Interviewer: The starting design is a nanobody against a HigA family addiction module antitoxin from Xanthomonadaceae.

Target: MKRLPSAQESSSNMPTLSDHPGKRLAKLLAERNITPYRCATDMRVSKPRIYELAKCQGSVTPALALRLGLYFGDGAEEWMSAQTRYDLAIHAIELHAELKNIRPLKLSDAPNSNQGQTP

Nanobody: EVQLLESGGGEVQPGGSLRLSCAASGFTFSSILASWYRQAPGKQREWVSVINREGGTYYAESVKGRFTISRDNAKNTLYLQMSSLRAEDTAVYYCAKILRRGYSHTIYWGQGTLVTVKP

Modelled complex:
């Protein structure tokens, strides 16, 4: 009575692109009516760094995440998570064909004591 | 100086079709992730589609099956064939170059071309 669903599974697992964290910055600046100039000044960060990030032309480092999290009150981890999600999504798209060659480790196939293998 | 020049926008009826073009100078589309984004009035810019260096194509769920991204390497031109257009597709459409910088990716935008789907 049941058909095997394996053919259906392969068509819908394509990666999708997560939003660049600069989109979050641009939204907050617009909502709060804050210029990138004022934002950079208040956070003591270079003006180009903030202008470029708001255009999705830069990245959030841990140091910048701490400043942004304090400034907007949403915490550094939210900013790092947005950056990480973006990076993972775009790399998955970039490397999709290559990553298909990697098989998941099957724990039932791995010997318990085989710890000394070297690459 | 990198330039991305979109064209092909205009007004269409619901269910209609348009083909957007983006001519590039200063780089080749085959060497980067080439993408389309859109921004509806009063909304944040959102990802639409991307083509990777190997020619793999990826789409946002909202446009899958209706839009087709393609690239003509000889003309160094990126295309977005849009069909079955709906009012919610009304937006400024941006051609984008996504370039790896270390372990992150930076987005460079064109000027945009307006697509209006009459309600």
């Amino acid at each position: 009575m049941k058909r095997l669903p394996s053919a259906q599974e392969s068509s819908s697992n394509m990666p999708t692109l997560s939003d660049h964290p600069g989109k979050r910055l641009a939204k907050l600046l617009a909502e709060r009516n804050i210029t990138p100039y004022r934002c950079a000044t208040d956070m003591r960060v270079s003006k180009p760094r903030i202008y470029e990030l708001a255009k999705c032309q830069g990245s959030v480092t841990p140091a910048l995440a701490l400043r942004l999290g304090l400034y907007f009150g949403d915490g550094a981890e939210e900013w790092m998570s947005a950056q990480t999600r973006y990076d993972l999504a775009i790399h998955a798209i970039e490397l999709h064909a290559e990553l298909k060659n990697i098989r998941p480790l099957k724990l039932s196939d791995a010997p318990n004591s085989n710890q000394g293998q070297t690459p | 100086e990198v330039q991305l020049l979109e064209s092909g926008g205009g007004e269409v009826q619901p269910g209609g079709s348009l083909r957007l073009s983006c001519a590039a100078s200063g780089f080749t589309f085959s060497s980067i992730l080439a993408s389309w984004y859109r921004q509806a009035p009063g909304k944040q810019r959102e990802w639409v589609s991307v083509i990777n260096r190997e020619g793999g194509t990826y789409y946002a769920e909202s446009v899958k099956g209706r839009f087709t991204i393609s690239r003509d390497n000889a003309k160094n031109t990126l295309y977005l064939q849009m069909s079955s257009l709906r009012a919610e597709d009304t937006a400024v459409y941006y051609c984008a170059k996504i370039l790896r910088r270390g372990y992150s990716h930076t987005i460079y935008w064109g000027q945009g071309t307006l697509v209006t789907v009459k309600p």

Numbering each chain sequentially, how does the nanobody sit?

Designer: Its CDR loops gather around the target helix bearing Ile90, Ile93 and Glu94. CDR3 also follows the target's Cys56 loop, and the framework reaches target Lys23. All structures and outcomes here are computed, not measured, and real binding may differ.

Interviewer: In the binder, Tyr58 hydrogen-bonds to target His96, His105 to target Glu94, and Ile107 lies against target His20 and Cys56. Is p.Tyr58Ile/p.His105Asn/p.Ile107Glu harmful or helpful?

Designer: Very harmful, by prediction. The mutant has no reliable placement, so contacts cannot identify a culprit.

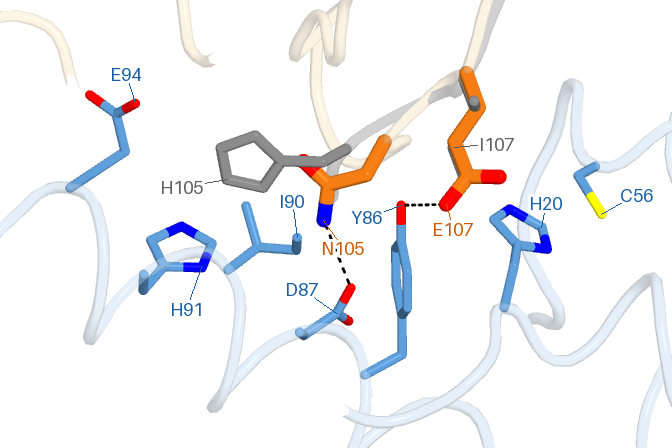
Replacements p.His105Asn/p.Ile107Glu near target Cys56 and Glu94, with old side chains gray, new ones orange and target residues blue. Dashes in these pictures mark polar contacts in a single prediction; only those that persist from model to model count as bonds in the text.

Interviewer: Binder Ile32 has no steady contact. Would p.Ile32Leu/p.Tyr58Phe/p.Ile107Glu leave the starting design's binding unaffected?

Designer: No, predicted binding rises, making this the working design. Leu32 also lacks a steady partner, and Phe58 meets target Pro15, Ile93 and His96. Glu107 keeps the backbone bond with target Cys56 and adds a hydrogen bond to Tyr86. That may help, though no replacement is isolated.

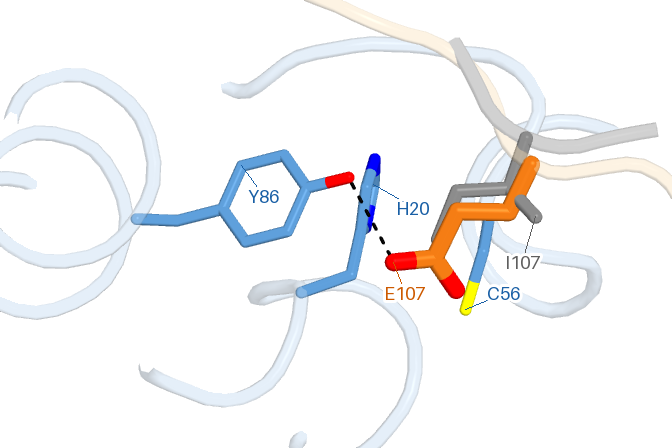
Replacement p.Ile107Glu beside target His20, Cys56 and Tyr86.

Interviewer: With Glu107 holding target Cys56 and Tyr86, what does p.Glu107Met do?

Designer: It weakens predicted binding. Methionine still touches Tyr86 but loses both hydrogen bonds, suggesting that nonpolar contact cannot substitute for the carboxylate.

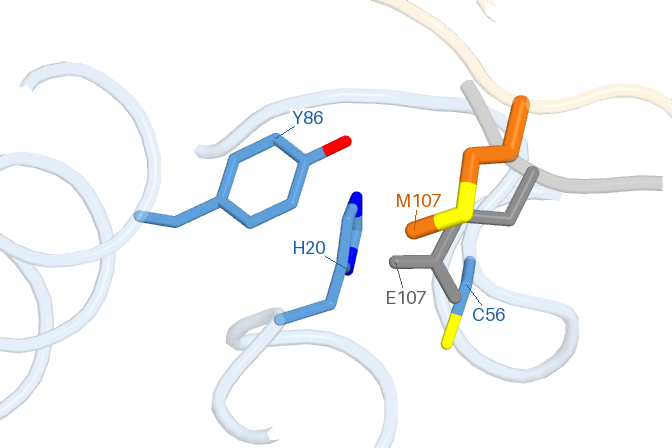
Replacement p.Glu107Met beside target Cys56 and Tyr86.

Interviewer: Leu33 rests on target Ile90, Ile93 and Glu94, while Tyr103 grazes target Asp87 and His91. Does changing them along with that glutamate, in p.Leu33Thr/p.Tyr103Gly/p.Glu107Leu, harm or help?

Designer: It harms the modelled complex greatly, leaving no dependable arrangement. Lost helix packing and the missing carboxylate could both contribute.

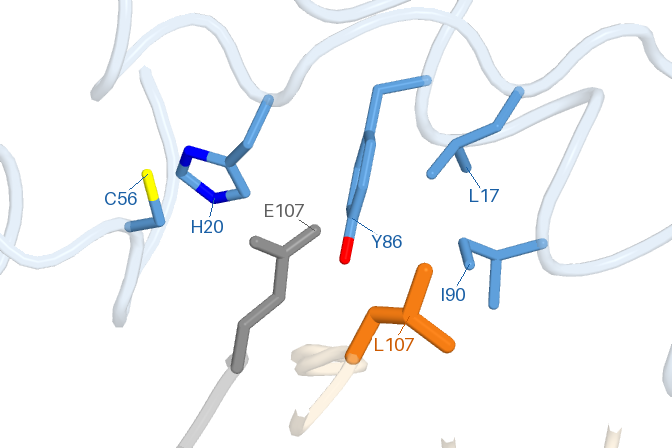
Replacement p.Glu107Leu near target His20, Cys56 and Tyr86.

Interviewer: Then p.Glu107Asp keeps the charge beside target Cys56 and Tyr86. Is binding unaffected?

Designer: No, it is expected to drop sharply. Aspartate only brushes those residues. It is one carbon shorter, so reach apparently matters beyond charge.

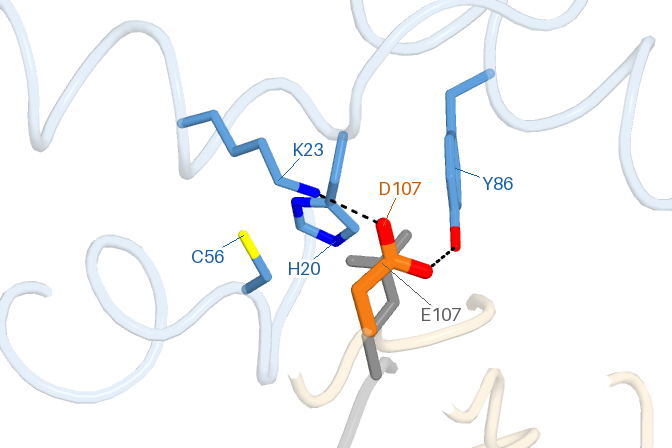
Replacement p.Glu107Asp near target Cys56 and Tyr86.

Interviewer: Tyr103 skims the target helix, while His105 contacts its Tyr86, Ile90, His91 and Glu94. What does p.Tyr103Ser/p.His105Asn do?

Designer: It strengthens predicted binding, and both carry forward. Ser103 has no steady partner. Asn105 hydrogen-bonds to target Asp87 instead of Glu94, and binder Ser104 gains contact with target Gly58. Smaller side chains may seat the loop better, but their contributions cannot be separated.

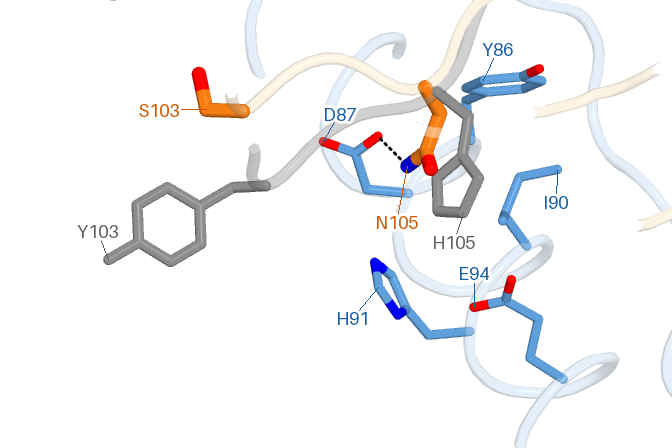
Replacements p.Tyr103Ser/p.His105Asn near target Asp87, His91 and Glu94.

Interviewer: Ile98 leans on target Ile90. Is p.Ile98Val harmful or helpful?

Designer: Very harmful in the prediction. Valine still touches Ile90, but binder Gln44 loses target Lys23 and Lys27, and binder Glu54 approaches the like-charged target Glu98. One missing methyl group may alter the wider fit.

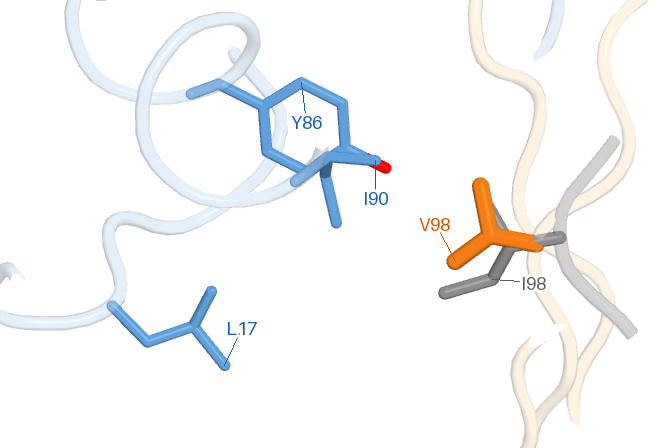
Replacement p.Ile98Val near target Leu17, Tyr86 and Ile90.

Interviewer: Asn52 hydrogen-bonds to the backbone of target Ile93, and Tyr59 scarcely reaches target Thr16. Would p.Asn52Gly/p.Tyr59Pro leave binding unaffected?

Designer: No, predicted binding falls steeply, with no trustworthy placement. Glycine removes the bonding amide and proline may distort the strand; either could be responsible.

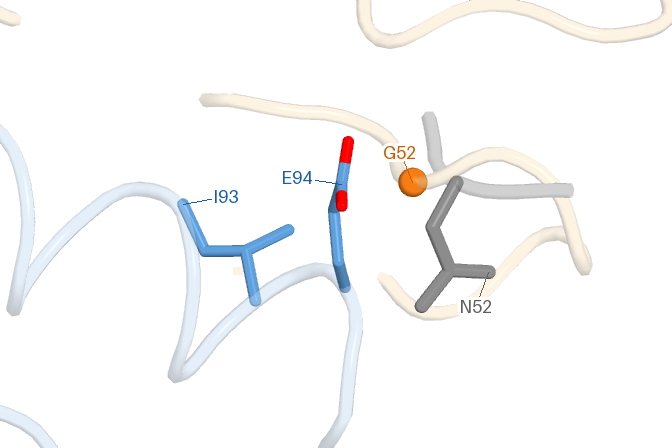
Replacement p.Asn52Gly beside target Ile93 and Glu94.

Interviewer: Phe58 covers target Pro15, Ile93 and His96, and Thr106 touches target Gln57. What does p.Phe58Leu/p.Thr106Ser do?

Designer: It greatly weakens modelled binding, and the binder shifts. Ser106 gains a hydrogen bond to the backbone of target Gly58, but Leu58 trades target Pro15 and His96 for Met14. Losing the ring plausibly outweighs that bond.

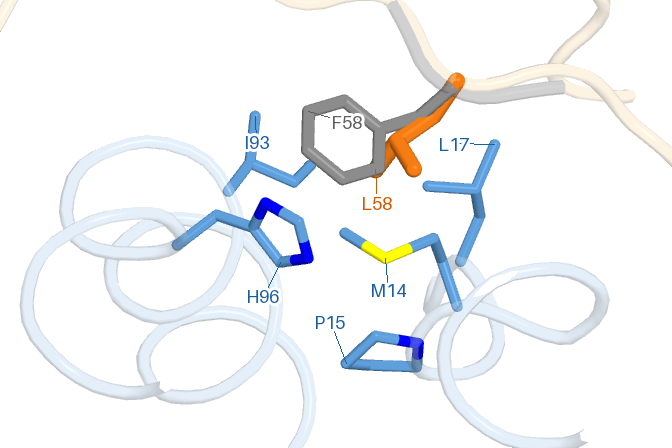
Replacement p.Phe58Leu among target Met14, Pro15, Ile93 and His96.

Interviewer: Is p.Thr106Asn, at that same contact with target Gln57, harmful or helpful?

Designer: Helpful, as predicted, and it joins the working design. Asn106 keeps that contact and hydrogen-bonds to the backbone of target Gly58. Its amide probably fastens the two loops together.

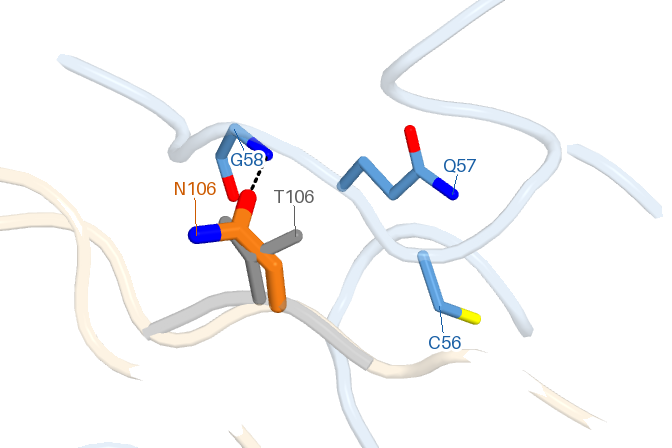
Replacement p.Thr106Asn beside target Gln57 and Gly58.

Interviewer: Asn105 bonds to target Asp87, and Glu107 to target Tyr86. Is binding indifferent to p.Asn105Asp/p.Glu107Asn?

Designer: No, computed binding drops heavily, and no convincing arrangement emerges. Asp105 might repel target Asp87, while Asn107 may be too short, as aspartate seems to be there.

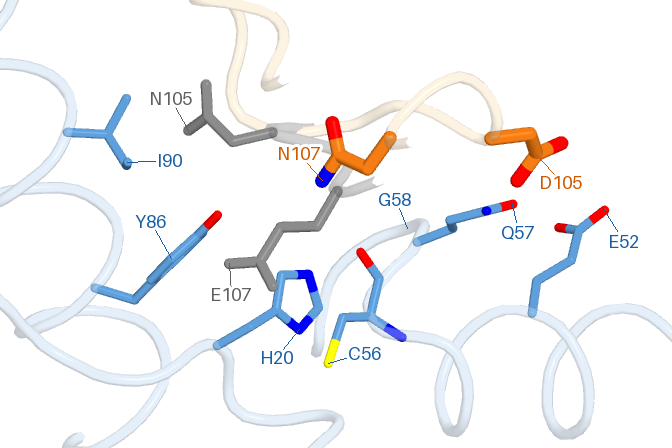
Replacements p.Asn105Asp/p.Glu107Asn laid onto the earlier design's pose, near target Cys56 and Tyr86.

Interviewer: Arg100 forms a salt bridge with target Glu94, Ser104 bonds to target Ser59, and Asn106 to target Gly58. What does p.Arg100Tyr/p.Ser104Thr/p.Asn106Val do?

Designer: It weakens predicted binding severely. The new residues touch target His91, Ser59 and Gln57 respectively, but the salt bridge and those hydrogen bonds disappear. Packing seems a poor exchange on this polar surface.

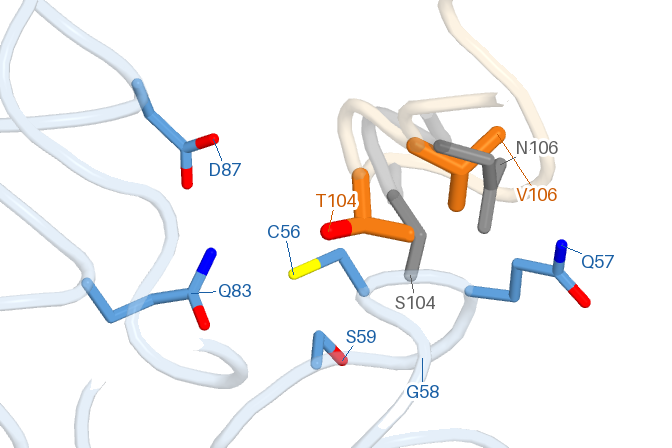
Replacements p.Ser104Thr/p.Asn106Val near target Gln57, Gly58 and Ser59.

Interviewer: Tyr108 lies against target Gln57. Would p.Tyr108Ser leave binding unaffected?

Designer: No, expected binding drops. Serine hardly reaches Gln57, although binder Glu107 gains a backbone hydrogen bond to it. The ring's broad surface is probably worth more.

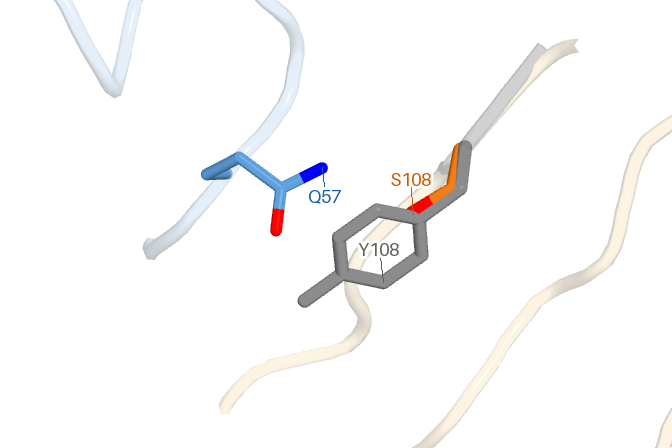
Replacement p.Tyr108Ser beside target Gln57.

Interviewer: Ile98 still meets target Ile90. What does p.Ile98Val do now that the binder carries Asn106?

Designer: It weakens predicted binding again, less severely. Valine keeps the same partner, so the contacts do not explain the loss.

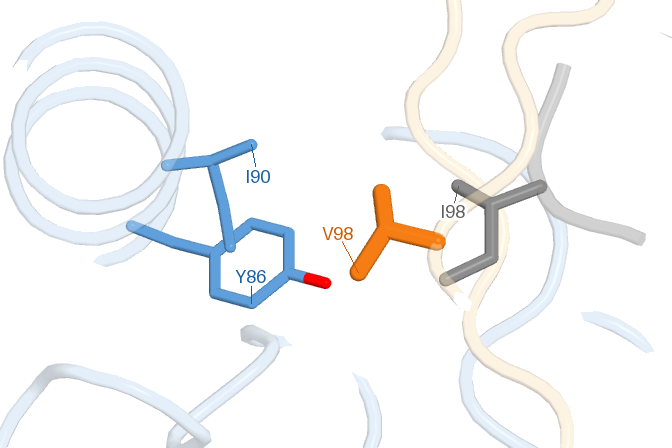
Replacement p.Ile98Val beside target Tyr86 and Ile90.

Interviewer: Val50 and Asn52 hold target Ile93, while Ser104 meets target Gly58 and Ser59. Is p.Val50Ser/p.Asn52Met/p.Ser104Gln harmful or helpful?

Designer: Very harmful to the modelled complex, which shifts. Ser50 leaves target Ile93, Met52 touches it without the hydrogen bond, and Gln104 loses target Ser59. Binder Leu33 also loses target Ile90 and Glu94, suggesting a loosened grip on the helix.

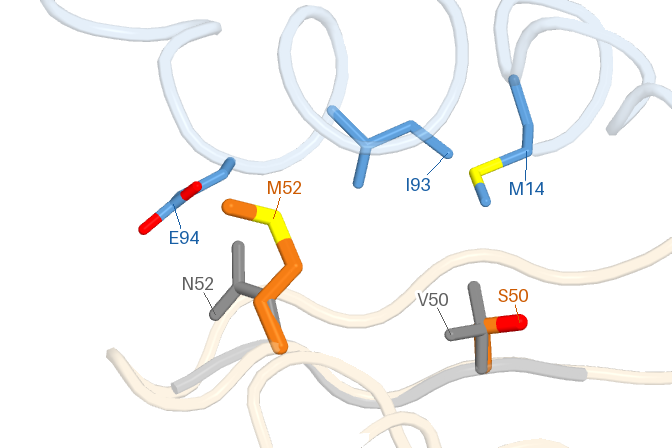
Replacements p.Val50Ser/p.Asn52Met near target Met14 and Ile93, with the old binder laid onto the new pose.

Interviewer: Phe58 spans target Pro15, Ile93 and His96. Would p.Phe58Ile alone leave binding unchanged?

Designer: No, predicted binding falls. Isoleucine retains only Ile93. Like leucine, it apparently cannot span the patch as a flat ring does.

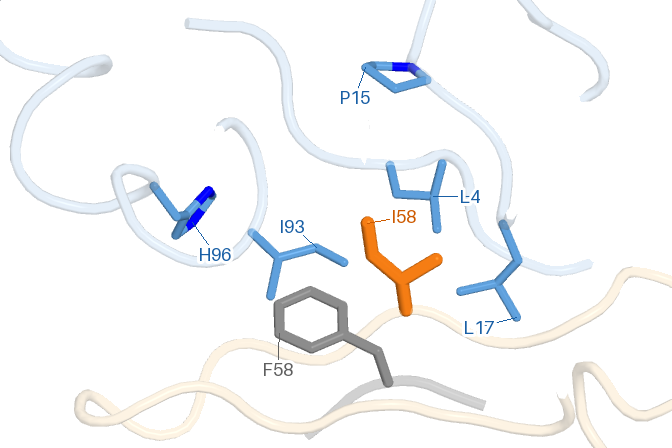
Replacement p.Phe58Ile among target Pro15, Ile93 and His96.

Interviewer: With Phe58 on that patch, Asn106 bonded to target Gly58 and Glu107 to target Tyr86, what does reverting them through p.Phe58Tyr/p.Asn106Thr/p.Glu107Ile do?

Designer: It greatly weakens predicted binding. Tyr58 regains its hydrogen bond to target His96, but those two bonds vanish, as does binder Arg100's salt bridge. The polar losses likely outweigh the gain.

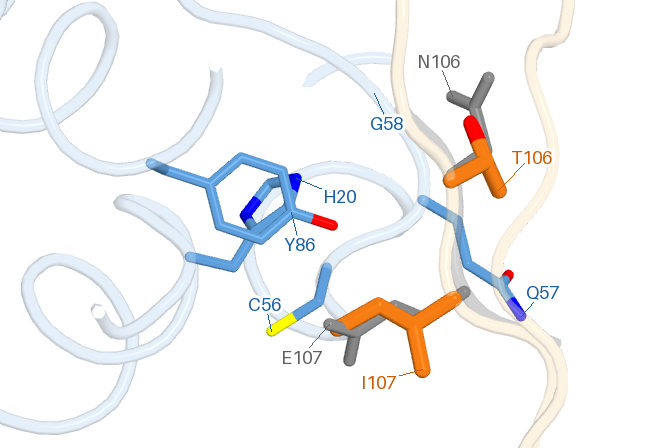
Replacements p.Asn106Thr/p.Glu107Ile near target Cys56, Gly58 and Tyr86.

Interviewer: Which design comes out best overall?

Designer: The one carrying p.Ile32Leu/p.Tyr58Phe/p.Tyr103Ser/p.His105Asn/p.Thr106Asn/p.Ile107Glu. It is predicted to bind far better than the starting design, with a confidently modelled interface.

Its sequence: EVQLLESGGGEVQPGGSLRLSCAASGFTFSSLLASWYRQAPGKQREWVSVINREGGTFYAESVKGRFTISRDNAKNTLYLQMSSLRAEDTAVYYCAKILRRGSSNNEYWGQGTLVTVKP

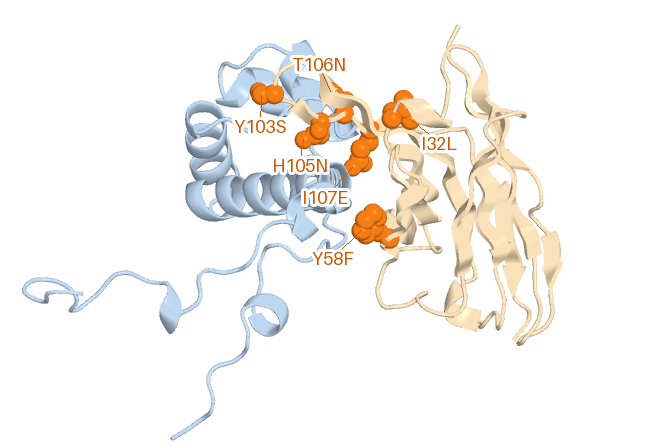
The whole final complex, target pale blue and binder pale orange, with side chains that differ from the start as orange spheres.

Interviewer: What does this target want from a binder?

Designer: The predictions favor hydrophobic cover for target Ile90 and Ile93, supplied by binder Leu33, Trp47, Val50, Ile98 and an aromatic ring at 58. Binder Asn52 and Arg100 add polar anchors on that helix, though neither is changed alone.

Along CDR3, they favor hydrogen-bonding side chains of suitable length: Asn105 for target Asp87, Asn106 for the backbone of target Gly58, and Glu107 for target Tyr86, with Tyr108's ring against target Gln57. They disfavor shorter or nonpolar residues at binder position 107, valine at 98, and losing the rings at 58 or 108.